Q: The target is a HIT family protein from Aurantimonadaceae, with the sequence: MAAYQDDNIFARILRGEIPSIKLFDLPEAIAIMDVMPQSPGHCLVIPKAASRNLLDADGETLATLLPLTSRLARAVKQAMHADGIVVKQYNEEPAGQTVFHLHIHIVPIYAGKDLTSHAGKMADFGELSAQADLIRTAFEAPS

The starting minibinder is: NKYIPKILIYIFLLAYLFNMFKYAEENPDDDKFGFSEDQIKRAADLLIEDLKELVKAYREELRRERQ

A model of the two together, with the target as the first chain:
């Protein structure tokens, strides 16, 4: 079983070494915009605990993720006028994991539009910032 | 090769920081991100140092393979 390595990009973001477009910053987790989005509004929920993926995460870490993911997914769907939401997570390189710190993708789906490959183009920073403002507003609003 | 995927990630991160810096310059009402130009520069310096070490290690690997 591969060990956690703290030199990954999400660990660096959590330490404040690399900037990110944050949607929230809570004691248990952050959420950030994906900079190579598969669709408008694609974002990530990233626990602060040093877990590689689901295979080594403890129960406390796992328990904090679903409530935050659900709340953010609702905010994203509303803010982006998405028709649906895909929630996905990868475990190890053969399954598609590229950054080895546990993170959950929230991918908006728009009827009649195809997803862009995850290794697609870098998003326009201004568009990401505008999407983030809309999502933050929806996330902070009373349900 | 364990080096090339890591090198590509660092190049992407530096390009991302460059785009962030350009956006901040073009949009001086910049409170949307919470990062100063100094923080962006420090992040870039950190990534450049990491990238230099990674490229050095890759060059050593290539040299050993040519023996």
């Amino acid at each position: 079983m591969a060990a956690y390595q703290d030199d990954n990009i999400f660990a660096r973001i959590l330490r404040g070494e690399i900037p990110s477009i944050k949607l929230f910053d809570l004691p248990e987790a952050i959420a950030i915009m994906d900079v190579m989005p598969q669709s408008p509004g694609h974002c990530l929920v990233i626990p602060k605990a040093a877990s590689r993926n689901l295979l080594d995460a403890d129960g406390e870490t796992l328990a904090t993720l679903l409530p935050l993911t659900s709340r953010l997914a609702r905010a994203v769907k509303q803010a982006m006028h998405a028709d649906g939401i895909v929630v996905k997570q990868y475990n190890e390189e053969p399954a598609g994991q590229t950054v080895f710190h546990l993170h959950i993708h929230i991918v908006p789906i728009y009827a009649g539009k195809d997803l862009t490959s995850h290794a697609g183009k870098m998003a326009d920073f201004g568009e990401l910032s505008a999407q983030a403002d809309l999502i933050r507003t929806a996330f902070e609003a009373p349900s | 090769n364990k080096y090339i995927p890591k090198i590509l990630i660092y190049i992407f991160l530096l390009a991302y920081l460059f785009n962030m810096f350009k956006y901040a310059e073009e949009n001086p009402d910049d409170d949307k991100f919470g990062f100063s130009e100094d923080q962006i520069k420090r992040a870039a310096d950190l990534l450049i140092e990491d990238l230099k070490e990674l490229v050095k290690a890759y060059r050593e690997e290539l040299r050993r393979e040519r023996q």

A: Every structure and outcome here is a computed view of the interface, not a laboratory measurement.

Q: Are Y to N at position 23 and L to W at position 46 likely to harm binding?

A: No, likely neutral, so the starting design remains the current lead. In the binder's first helix, Y23 rests against target F125 and G126, whereas the smaller N23 only grazes F125. In the second helix, W46 leans on target E17, which L46 hardly reached. A loss and a gain may cancel, but neither substitution is tested alone.

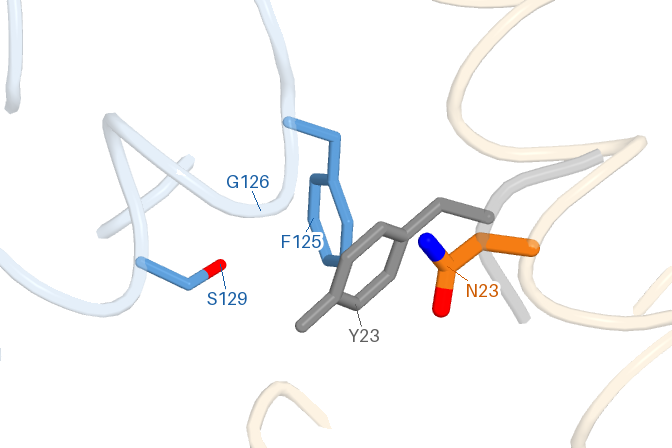
Y to N at position 23 near target F125, G126 and S129, with the old side chain gray, the new one orange and target residues blue. Throughout, dashed lines are the polar contacts of just the one model drawn; the discussion ignores those that don't recur across predictions.

Q: True or false: F to I at position 35 strengthens binding.

A: False; predicted binding is essentially unchanged, and F35 stays. Both side chains reach from the binder's loop to target P19, suggesting that this contact does not need an aromatic ring.

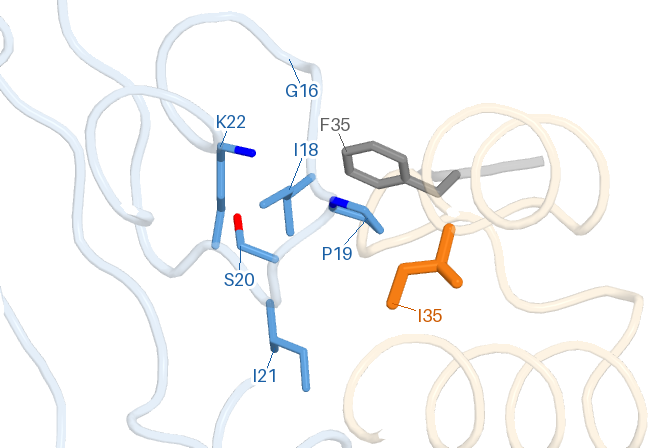
F to I at position 35, with target I18, P19 and I21.

Q: Is I to A at position 40 an upgrade or a downgrade?

A: A predicted upgrade, and it becomes the current lead. Neither residue at this second-helix position makes steady contact with the target. Elsewhere, binder Y10 now meets target I9, binder N19 meets target F125, and binder D30 hydrogen-bonds to target S129. The smaller side chain may let the binder settle differently.

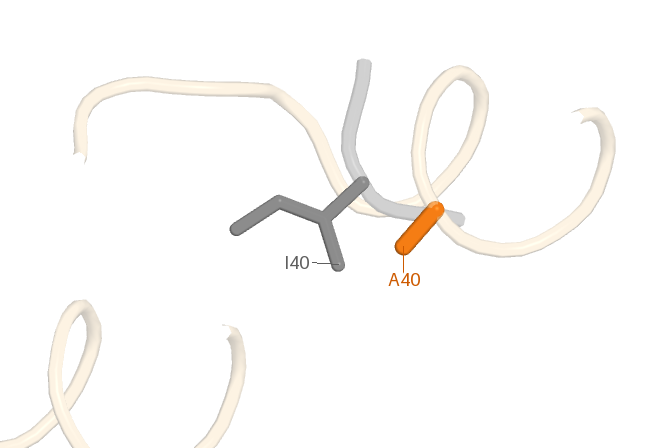
I to A at position 40, with no target residue close enough to draw.

Q: With L to E at position 17, would the binder hold on more firmly?

A: No, far less firmly in the prediction, so L17 stays. This first-helix leucine lies against target P19, and with glutamate no reliable bound arrangement emerges. Pressing a charge against a nonpolar proline ring probably costs hydration with nothing to repay it.

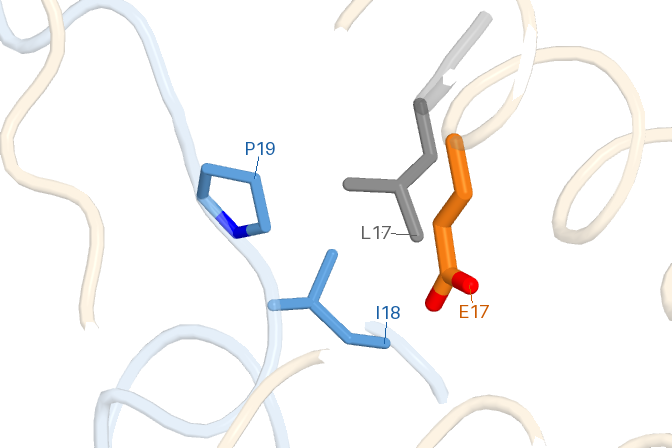
L to E at position 17, with target I18 and P19.

Q: Is L to H at position 8 likely to be harmful?

A: No, likely neutral, and it is not kept. Neither residue touches the target consistently from this part of the first helix. Binder F35 gains contact with target I18, while binder N19, D30 and K32 each lose a contact, with little net effect.

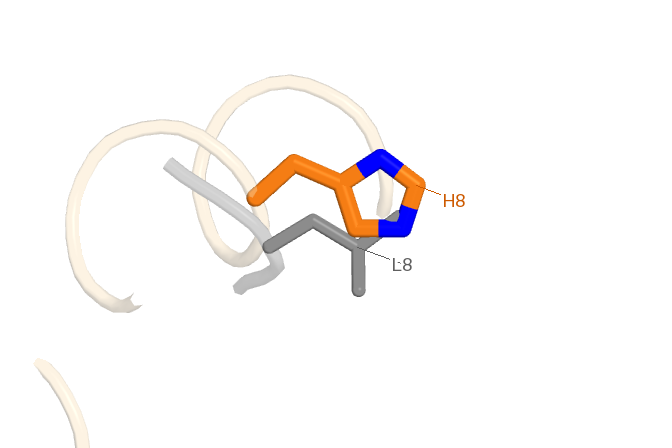
L to H at position 8, with no target residue close enough to draw.

Q: True or false: K to M at position 32 improves binding.

A: False; predicted binding gets weaker, so K32 stays. From the binder's loop, lysine forms a salt bridge with target D133, hydrogen-bonds to S129 and touches A132 and R136. Methionine lies against target F125 and S129 but makes neither polar interaction, which probably explains the decline. Binder F33 also loses contact with target S129.

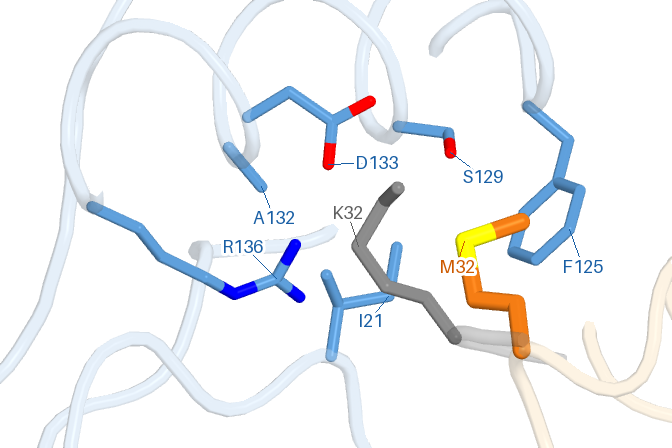
K to M at position 32, with target F125, S129, D133 and R136.

Q: Are F to V at position 12 and L to F at position 47 together an upgrade or a downgrade?

A: A predicted downgrade, and both are dropped. Binder F12 covers target M36, G120, K121 and M122, while binder L47, in the second helix, meets target I18. The variant has no dependable docked structure. Valine may be too short or phenylalanine too bulky, but their effects cannot be separated.

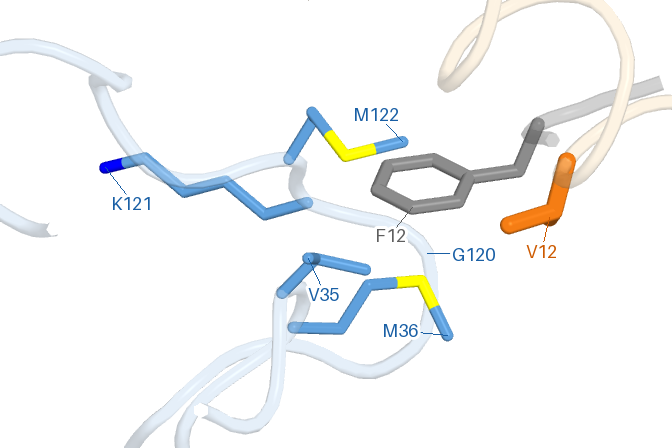
F to V at position 12, with target M36, G120, K121 and M122.

Q: Would G to D at position 34 give a firmer hold?

A: Yes, a firmer one is predicted, and D34 joins A40 in the current lead. Neither residue at this loop position makes a lasting target contact, so the contacts do not explain the gain. Replacing flexible glycine might steady the loop.

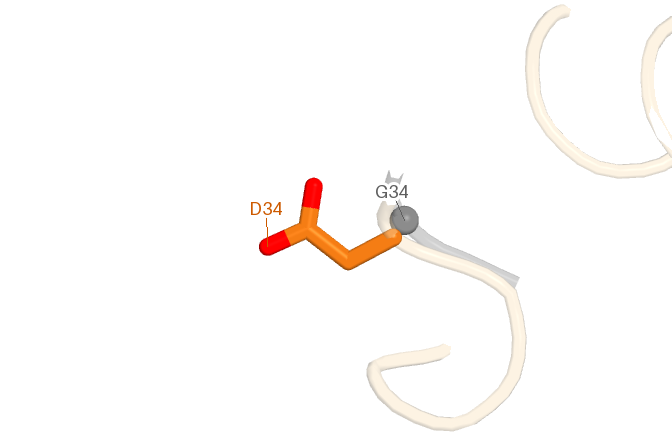
G to D at position 34, with no target residue close enough to draw.

Q: Are P to K at position 5 and L to I at position 46 likely to hurt binding?

A: No, likely beneficial, and both are carried forward. Position 5 has no steady target contact before or after, though removing proline may favor the first helix. Binder L46 touches target E17 and makes a backbone hydrogen bond to target R12; I46 instead nestles against both, plausibly using their nonpolar stems. Either substitution could be responsible.

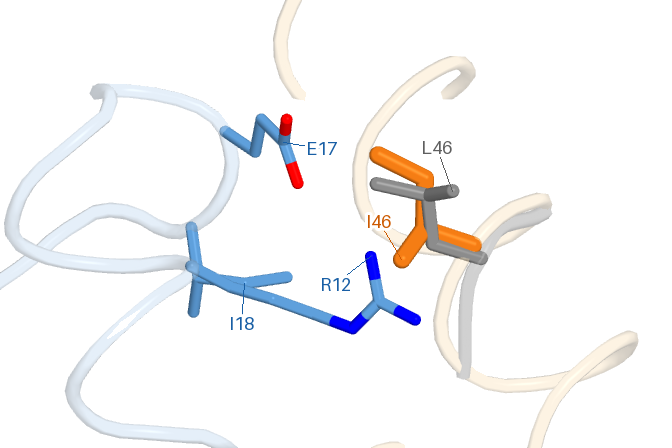
L to I at position 46, with target R12, E17 and I18.

Q: True or false: Q to K at position 39 strengthens binding.

A: False; modelled binding weakens, and Q39 stays. Neither side chain engages the target from this spot in the second helix. Binder F33 loses contact with target S129, but the link to the substitution is unclear.

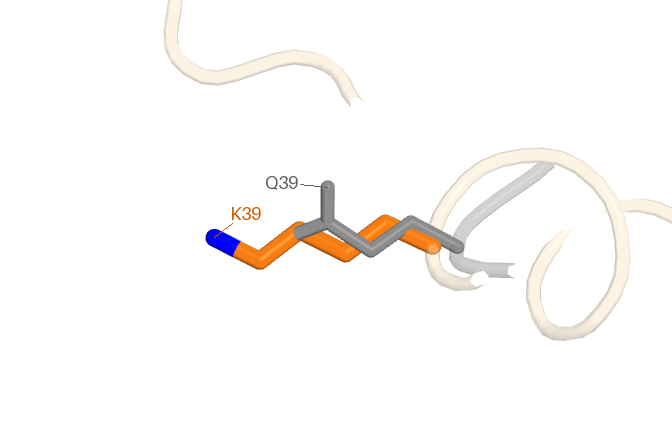
Q to K at position 39, with no target residue close enough to draw.

Q: Is combining L to Q at position 17 with K to T at position 32 an upgrade or a downgrade?

A: A large predicted downgrade, so neither is kept. Binder Q17 still reaches target P19, but puts a polar amide on a nonpolar surface. Binder T32 retains the hydrogen bond to target S129 and removes the like-charge pairing with R136, yet loses the salt bridge to D133. Both changes echo earlier setbacks at these positions, though their shares here are unknown.

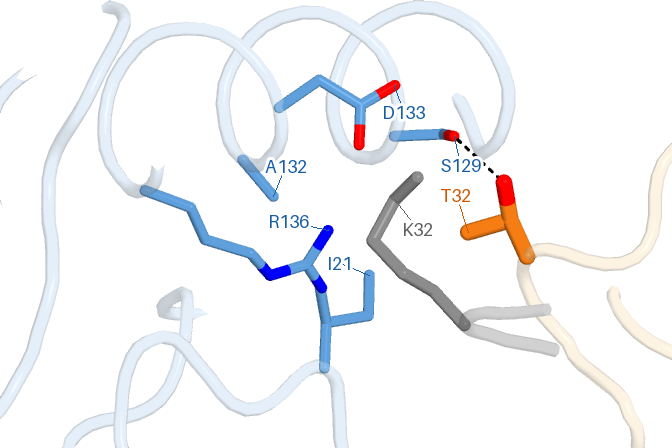
K to T at position 32, with target S129, D133 and R136.

Q: With Y to R at position 10 and Y to K at position 16, would the binder grip more tightly?

A: No, it is expected to grip much less tightly, and both tyrosines stay. Binder R10 keeps the contact with target I9 and adds a hydrogen bond to the backbone of D7. Binder K16 still touches target V35 and M122 and bonds to the backbone of A123, but gives up F125. Binder D30 and K32 also lose their hydrogen bonds to target S129. The new bonds seem poor compensation for putting charges where aromatic rings met nonpolar surfaces.

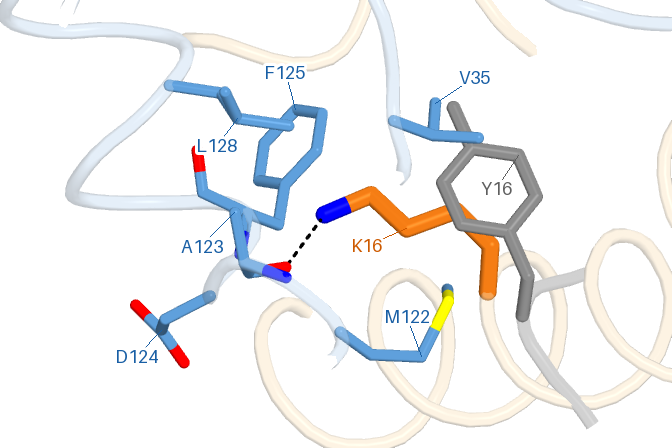
Y to K at position 16, with target V35, M122, A123 and F125.

Q: Is A to N at position 43 likely to be harmful?

A: Yes, likely very harmful, so A43 stays. This second-helix alanine sits against target I18. Asparagine instead contacts target E17 and hydrogen-bonds to its backbone, and the binder shifts. Binder K5 gains a salt bridge to target E93, but binder F33 leaves target F125 and S129, and binder I46 leaves target R12. The site seems too tight for a larger, polar residue.

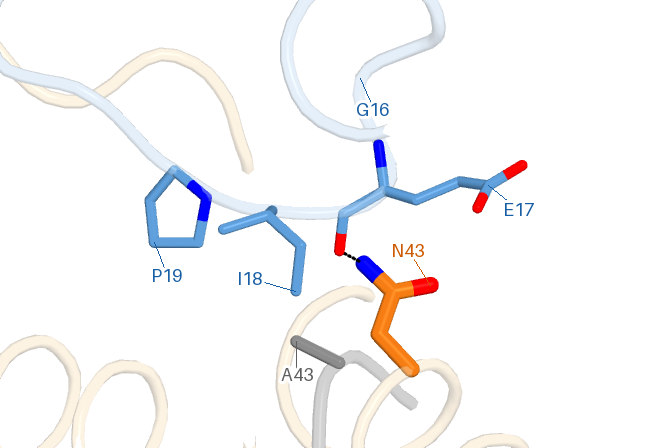
A to N at position 43, with target E17, I18 and P19.

Q: True or false: K to I at position 2 with Y to F at position 16 strengthens binding.

A: True, predicted binding improves, and both enter the current lead. Binder I2 keeps the contact with target E93 and adds F100, which binder K6 now touches too. Binder F16 retains target V35 and F125 and trades M122 for I21 and L128. Without the hydroxyl, the ring may fit this hydrophobic patch better. Binder N19 gains a hydrogen bond to the backbone of target F125, while two bonds to target S129 disappear. The credit belongs to the pair.

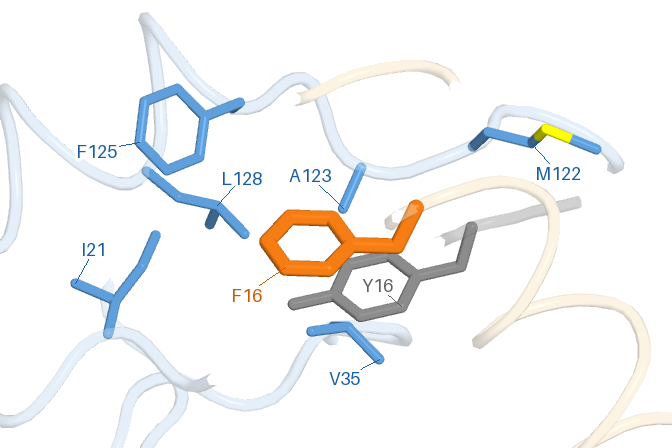
Y to F at position 16, with target I21, V35, F125 and L128.

Q: Is D to V at position 50 an upgrade or a downgrade?

A: A severe predicted downgrade, and D50 stays. This second-helix aspartate forms a salt bridge with target R12. Valine cannot pair with that charge, and no convincing bound position remains, suggesting that the bridge is an anchor.

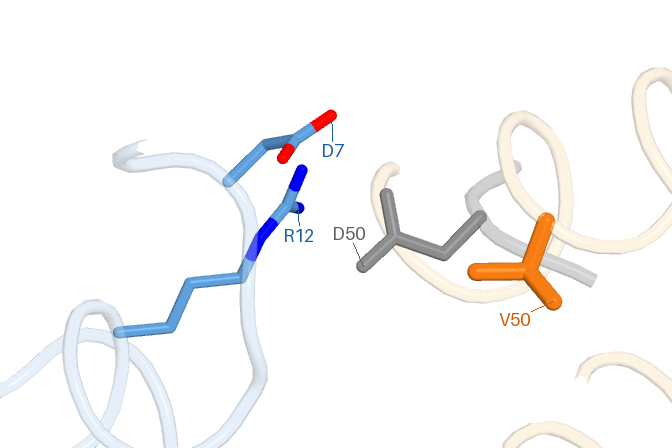
D to V at position 50, with target D7 and R12.

Q: Would K to E at position 22 and R to K at position 42 make the binder hold more firmly?

A: No, about as firmly as before in the model, so neither is adopted. These positions, one in each helix, have no steady target contact before or after, which may be why even a charge reversal is tolerated.

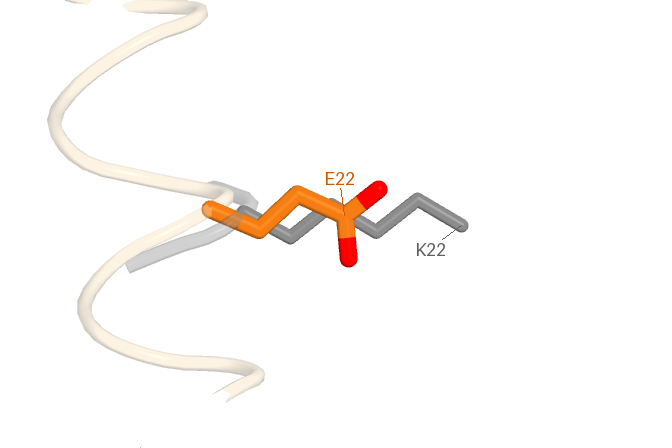
K to E at position 22, with no target residue close enough to draw.

Q: Are F to Q at position 12 and A to G at position 15 likely to harm binding?

A: Yes, likely harmful, and both are discarded. Binder Q12 still touches target M36 and adds a hydrogen bond to the backbone of G120, but lacks the broad nonpolar ring. Binder G15 scarcely reaches target M122, which alanine's methyl group touched, although binder F16 picks up that contact. Glycine may also loosen the helix, and either substitution could drive the decline.

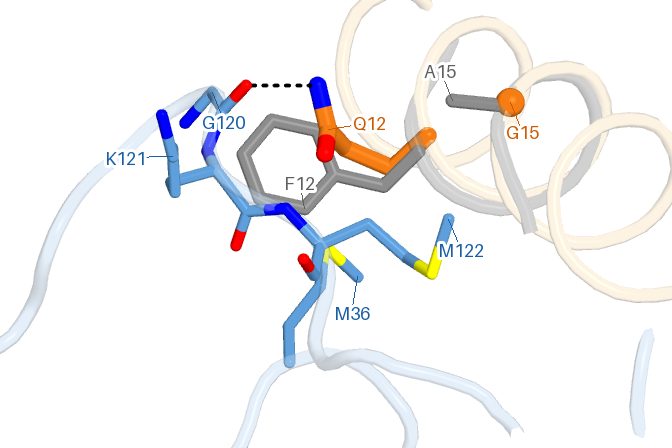
F to Q at position 12 and A to G at position 15, with target M36, G120 and M122.

Q: True or false: Q to K at position 39 strengthens binding in the current lead.

A: False; predicted binding is essentially unchanged, and Q39 stays. Again neither residue contacts the target steadily, though binder N19 gains contact with target F125. The same substitution looked harmful in an earlier lead, so its effect may depend on the surrounding sequence.

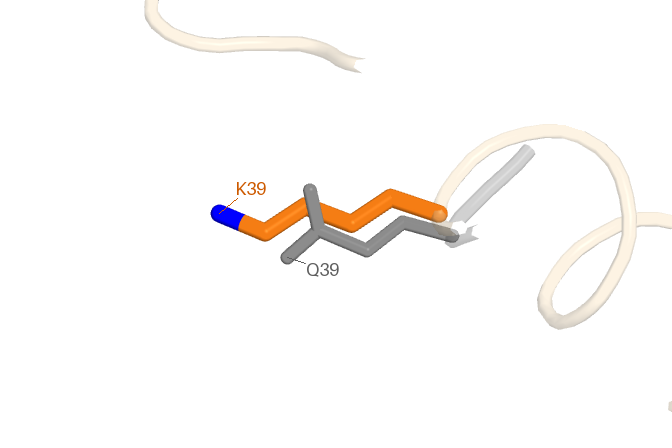
Q to K at position 39, with no target residue close enough to draw.

Q: Which design is best overall?

A: The current lead, with a confidently modelled interface and far better predicted binding than the start. It carries K to I at position 2, P to K at 5, Y to F at 16, G to D at 34, I to A at 40 and L to I at 46.

Its sequence is: NIYIKKILIYIFLLAFLFNMFKYAEENPDDDKFDFSEDQAKRAADILIEDLKELVKAYREELRRERQ

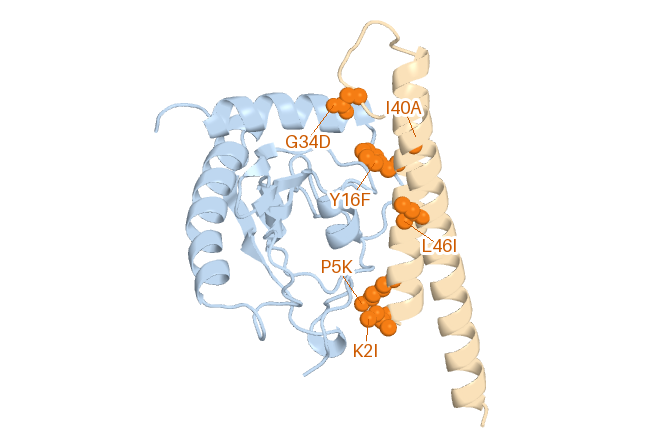
The final complex, with the target pale blue, the binder pale orange and side chains that differ from the start as orange spheres.

Q: What does this target want from a binder?

A: The predictions favor a nonpolar face on the first helix: binder F16 against target I21, V35, F125 and L128, binder L17 and M20 on target P19, binder Y10 and L13 on target I9, and binder F12 and A15 on target M36 and M122. In the second helix, they favor a small residue at 43 and leucine at 47 beside target I18. Evidence for several of these comes only from contacts or paired substitutions.

Two salt bridges complete the interface, calling for a positive side chain at binder position 32 for target D133 and a negative one at 50 for target R12. Positions without direct contact can matter too, as binder D34 and A40 suggest.

The predictions argue against removing either bridge, enlarging position 43, or putting polar or charged side chains into the hydrophobic contacts, even when they offer a new hydrogen bond.